# A nanobody on the acidic face of a thioredoxin fold

The starting design is a nanobody modelled against a thioredoxin fold domain-containing protein from Halobaculum. Both chains are numbered sequentially, without an antibody numbering scheme.

Target: MSVRLKDFYADWCGPCKTQDPILEELEEEYPDVDFEKVDVEEEQDIANQYQVRSLPTLVVENDDGVVERFVGVTQREDIEEALSSAGA

Starting nanobody: QVQLVESGGGLVQAGGSLRLSCAASGRTGSVVNMGWFRQAPGKEREFVAAINRSGTRTYYADSVKGRFTISRDNAKNTVYLQMNSLKPEDTAVYYCAAGNYYGVRSFTEDDYKYWGQGTQVTVSS

Predicted complex (target, then binder):
């Protein structure tokens, strides 16, 4: 089961910068999870596909689809629970 | 929309050292993982080293372990490759690469979205 986290962000998004260090710490603890940073202005098609309208937005998914979606800065405990639910 | 520019290449005698730099510009928020690849004449481009966003995890090809060190300065959006104990076999064009993953997923070109133009390193015997 491939577990992925998409971090939707933009350069103008101040709160997105608060999210970054949380994801960096999680990446070190979950080396088998893909933590992808998605620039919504560069990847508009992807942002539209996931219906991202606010930043930051995190999407946790696996091979079966989206498991959890978070809008706004999200703390590690909530993210870890979603990763576990996705099979990490 | 991301440009990577390598510098620091040149001619050096075997046993010598060089330090490569790669500066990222443009939409640098998209520059997350970074790495170095190299291509010798008539050969396929091969992985050399990679580093995650935080700089806490580094990876090296077996052929360069113990001799090369990758590091980064996120304030300058720059990655470095310190190359020590250089051998003629290290002669190649060295390419900087960057991707959009917080970690280092694999050691293949497919994981890297942005590429520099390359800098020549020539090691004479």

The nanobody sits across a helix, neighboring strands and their loops, a surface rich in aspartate and glutamate. Its CDR1 lies by target Y9, K37, D39 and E41, while CDR2 meets the helix at E24, E27 and E28. CDR3 runs along the strand from target D34 to K37 and also reaches the helix and the loop residues E42 and E43.

All structures and binding effects described here come from computation, and none is a measurement. Each step makes one substitution in the nanobody and compares it with the parent, the best design so far.

## CDR3 along the strand and helix

The Y101K variant is predicted to bind the target less well than the starting design. In CDR3, Y101 rests against target E36. Lysine trades that contact for a salt bridge with D34, while binder S30 and S54 lose side-chain hydrogen bonds. Even on an acidic surface, a new charge pair apparently does not make up for a ring.

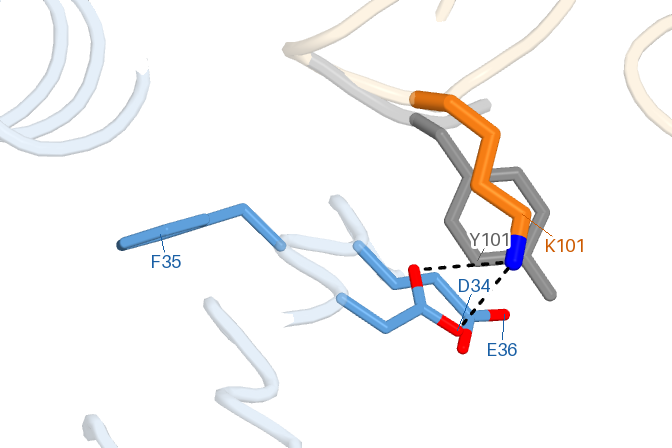
Y101K beside target D34, F35 and E36, with the old side chain in gray, the new one in orange and target residues in blue. These views use one predicted model apiece and draw its polar contacts as dashes; the text follows the consensus of the predictions, so the two can differ.

With G103F, predicted binding suffers badly. G103 only grazes target E27, and with phenylalanine there the complex cannot be modelled reliably. The loop may have no room for a ring, or may need a backbone shape that glycine adopts most easily.

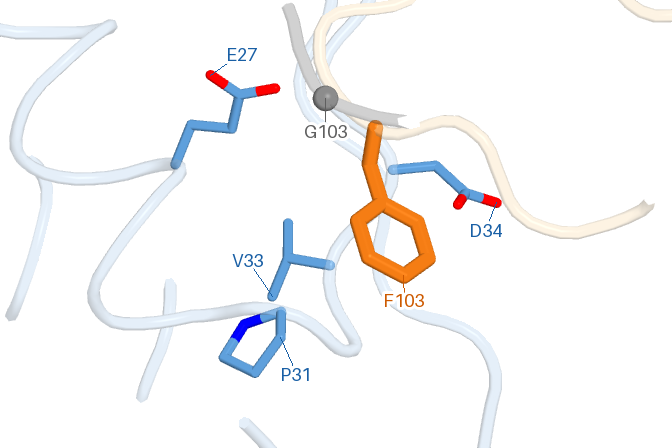
G103F with target E27, P31, V33 and D34.

G99S makes the nanobody a better predicted binder. Neither glycine nor serine at this CDR3 position keeps a steady contact with the target. Elsewhere, the backbone of binder G29 gains a hydrogen bond to target D11 and binder R53 settles against D20, while S30 and S54 lose side-chain hydrogen bonds. Serine may steady the loop, but the contacts do not clearly explain the gain. The G99S variant becomes the parent.

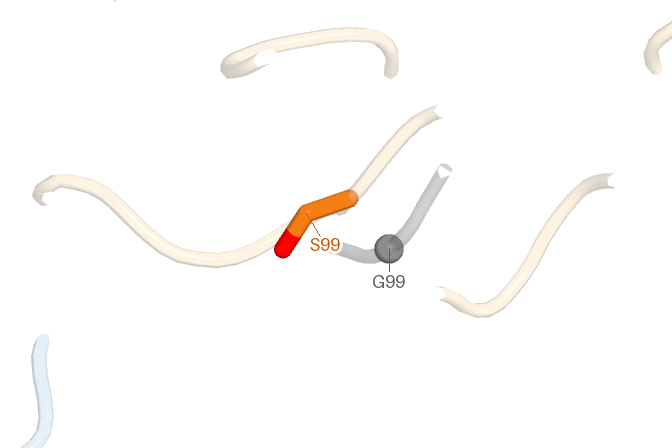
G99S, with no target residue near enough to be drawn.

Y101G is classed as strongly lowering the predicted affinity. Glycine removes the side chain that lies against target E36, and no dependable binding arrangement emerges. Together with the lysine result, this suggests that the ring provides a useful contact surface and perhaps supports the loop.

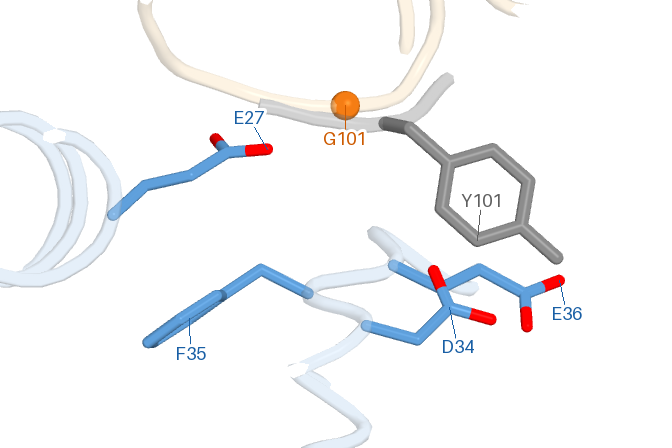
Y101G with target E27, D34, F35 and E36.

Relative to the parent, Y102K greatly weakens the modelled association. Y102 lies between helix and strand, touching target D20, L23, E24, E27, F35 and K37. Its hydroxyl hydrogen-bonds to D7 and D20, and its backbone pairs with that of F35. The lysine variant has no reliable placement, probably because a slender, charged chain cannot fill this partly nonpolar site.

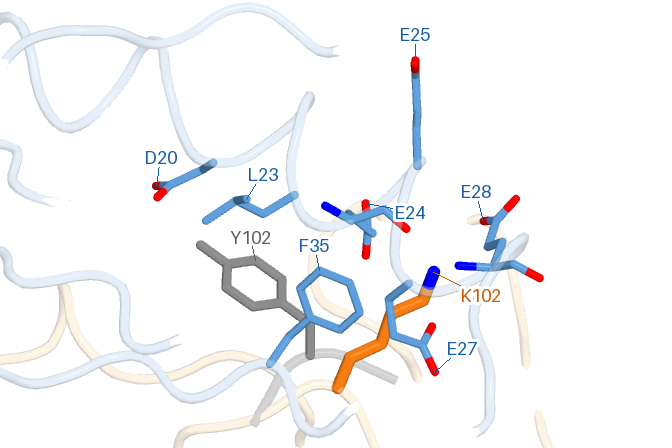
Y102K, laid onto the earlier design's pose, with target D20, L23, E24, E25, E27, E28 and F35.

The G103A variant is expected to bind far more weakly. Alanine presses against target E27, which glycine only brushes, and binder R53 loses its contact with D20. Since a methyl group and a ring are both costly, position 103 seems to need glycine itself, for clearance or for backbone geometry.

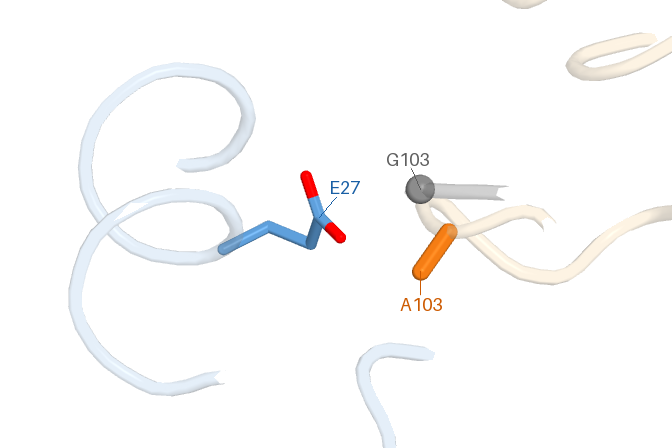
G103A beside target E27.

## Charges across CDR2 and CDR3

With R57S, predicted binding suffers. In the parent, which still carries only G99S, R57 of CDR2 lies against target E28 and forms a salt bridge with it. Serine makes no lasting contact, and binder R53 leaves D20, although binder R27 gains a contact with E42. Arginine's length and charge appear to suit this part of the helix.

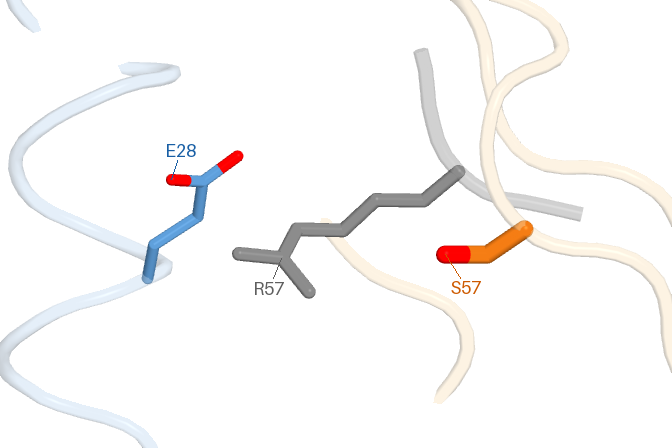
R57S beside target E28.

Y102R makes the nanobody a much poorer binder in the model. Tyrosine's fit between helix and strand gives way to a complex too uncertain to interpret. Arginine's flat, positive end might seem a match for target D7 and D20, but like lysine it evidently cannot stand in for an aromatic ring.

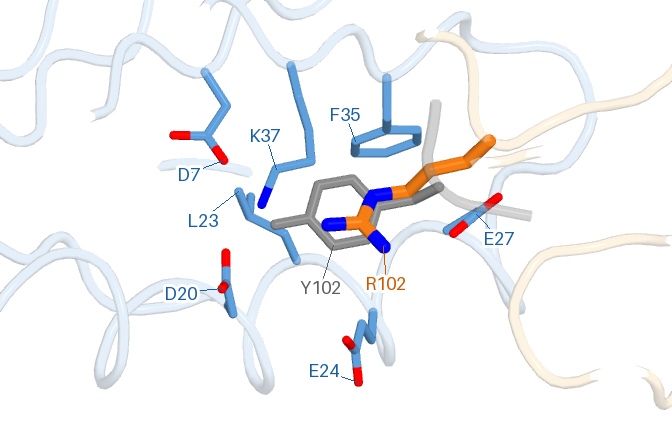
Y102R with target D7, D20, L23, E24, E27, F35 and K37.

R57N lowers the predicted affinity. Like serine, asparagine loses both the close contact and the salt bridge with target E28, and binder R53 again leaves D20. Both replacements are shorter and neutral, so they cannot separate the value of reach from that of charge.

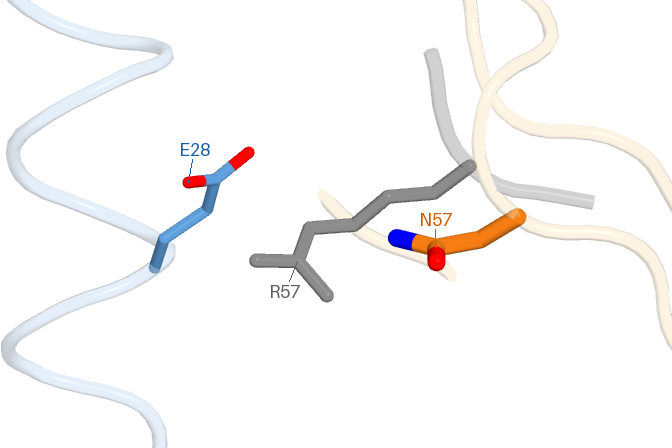
R57N beside target E28.

Relative to the parent, R105E sharply weakens the computed association. R105 in CDR3 forms a salt bridge with target D34, whereas glutamate puts a negative charge near E27. Binder N100 and Y114 also lose their hydrogen bonds to E36 and E42, though binder R27 gains a salt bridge with E42. Exchanging attraction for repulsion is the likely cause.

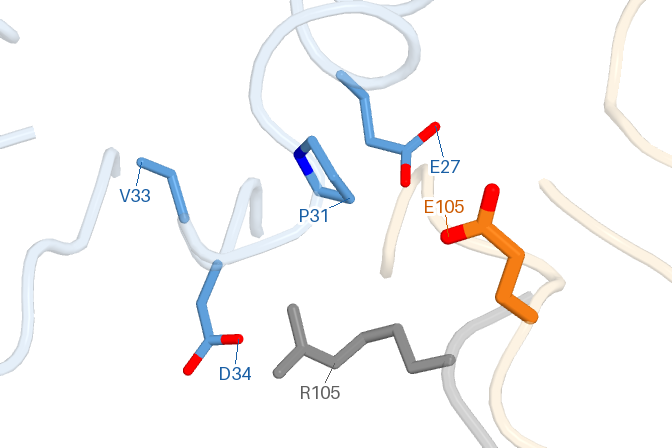
R105E with target E27, P31, V33 and D34.

## CDR1 and the CDR3 aromatic pair

The V32A variant is predicted to bind the target better. In CDR1, V32 leans on target K37, which the smaller alanine hardly reaches. Binder G29 loses a backbone hydrogen bond to K37, and R53 loses its contact with D20. CDR2 nevertheless gains ground on the helix: N52 hydrogen-bonds to target E27, S54 hydrogen-bonds to E28, and T56 rests against E28. Removing bulk may let the nanobody seat more comfortably. G99S/V32A becomes the parent.

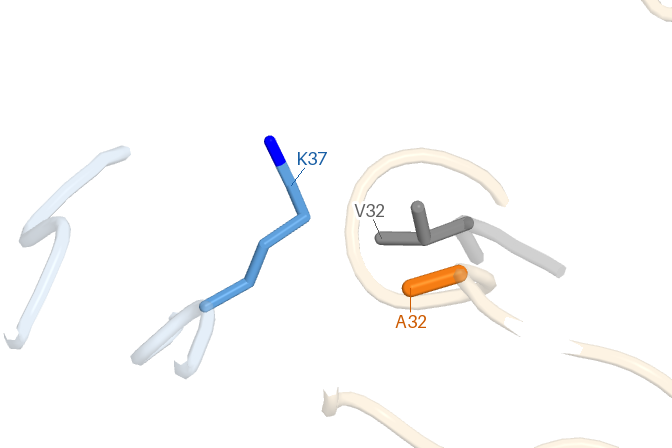
V32A beside target K37.

With Y101F, predicted binding is essentially unaffected. In this parent, Y101 lies across target D34 and E36 and hydrogen-bonds to E36. Phenylalanine keeps the packing without the bond. Set beside the lysine and glycine results, this points to the ring as the useful part. The parent keeps its tyrosine.

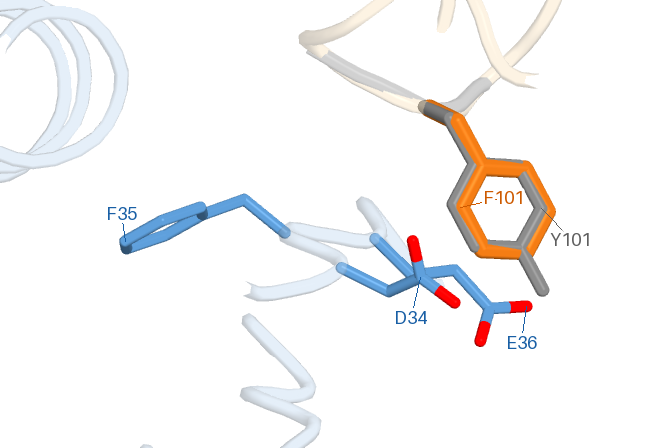
Y101F with target D34, F35 and E36.

Y102R, now made in the G99S/V32A parent, again gives a much poorer predicted binder. Tyrosine still bridges target L23, F35 and their neighbors, and the arginine variant again cannot be placed with confidence. The gain from V32A does not appear to relax the demands of this site.

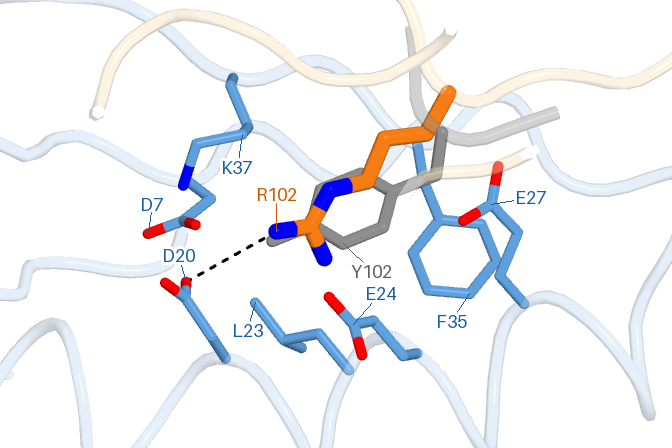
Y102R with target D7, D20, L23, E24, E27, F35 and K37.

## The acidic loop and the helix

Y114F preserves the predicted affinity. Y114 in CDR3 hydrogen-bonds to target E42, and phenylalanine has no steady contact. Meanwhile, binder S30 gains a hydrogen bond to Y9 and R53 a salt bridge with D20. The lost bond may be worth little, or these gains may offset it. The substitution is not carried forward.

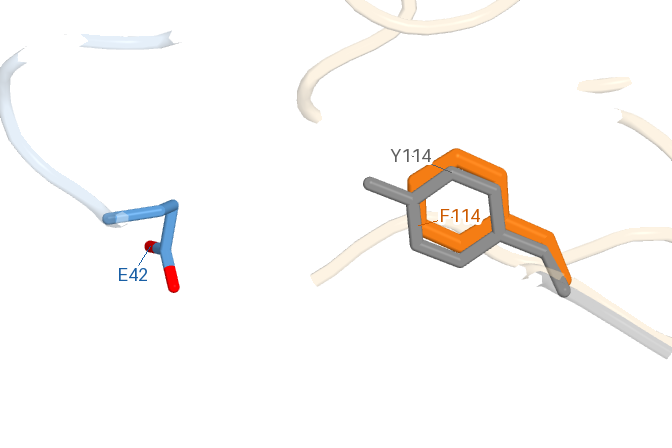
Y114F beside target E42.

Relative to the parent, R53H leaves the modelled association about the same. R53 in CDR2 lies against target E24 and forms a salt bridge with it. Histidine stays against E24 and makes a hydrogen bond instead, while binder G29 regains its backbone bond to K37. A close polar partner seems sufficient here, even without a full charge. The parent keeps R53.

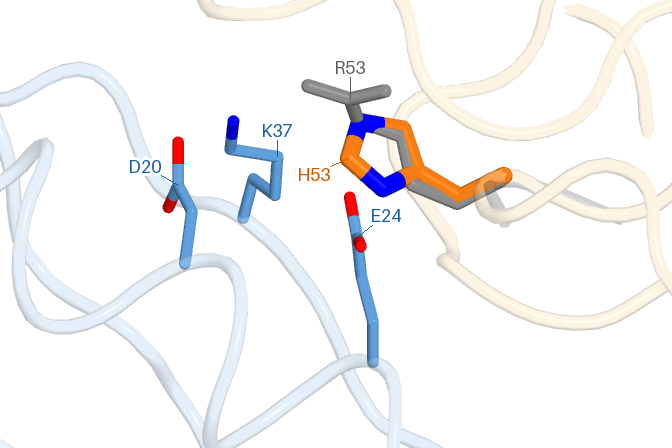
R53H with target D20, E24 and K37.

The Y102F variant is predicted to bind about as well as the parent. Phenylalanine gives up the hydrogen bonds to target D7 and D20 but retains the contacts with L23, E24, E27, F35 and K37, along with the backbone pairing to F35. Binder R53 gains a salt bridge with D20. Given the lysine and arginine results, the ring appears to matter much more than its hydroxyl. The parent is unchanged.

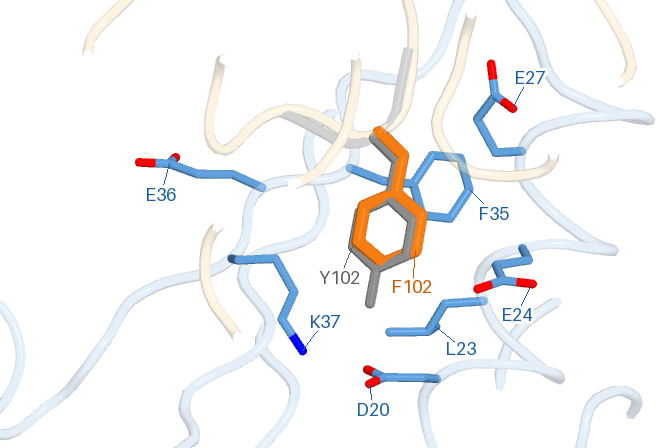
Y102F with target D20, L23, E24, E27, F35, E36 and K37.

## The resulting complex

The best design is G99S/V32A. It is predicted to bind far better than the starting nanobody, and its interface is modelled with confidence.

Final nanobody: QVQLVESGGGLVQAGGSLRLSCAASGRTGSVANMGWFRQAPGKEREFVAAINRSGTRTYYADSVKGRFTISRDNAKNTVYLQMNSLKPEDTAVYYCAASNYYGVRSFTEDDYKYWGQGTQVTVSS

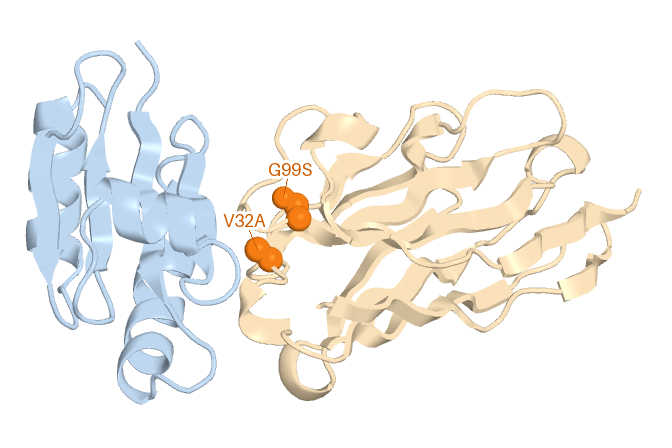
The whole final complex, with the target in pale blue, the nanobody in pale orange and the side chains that differ from the start as orange spheres.

## What this target wants from a binder

The predictions favor an aromatic core in CDR3. Binder position 102 needs a ring between the target's helix and strand, against L23 and F35, and position 101 needs one over D34 and E36. Tyrosine or phenylalanine serves at either position, though each was changed separately. Position 103 should stay glycine.

Around this core, the predictions favor arginine at binder position 105, facing target D34, and at 57, which in the final model hydrogen-bonds to the backbone of E28. Position 53 accepts arginine or histidine against E24, and the hydroxyl at 114 is dispensable. Binder R27, N100 and K113 also make polar contacts, but their importance is untested. Serine at 99 and alanine at 32 are preferred, probably for indirect effects on fit.

The changes to avoid are replacing either core ring with a positive side chain, stripping position 101 to glycine, enlarging position 103, putting a short neutral residue at 57 and reversing the charge at 105. Acidic as this target is, the predictions reward positive charge only where it leaves the aromatic fit intact.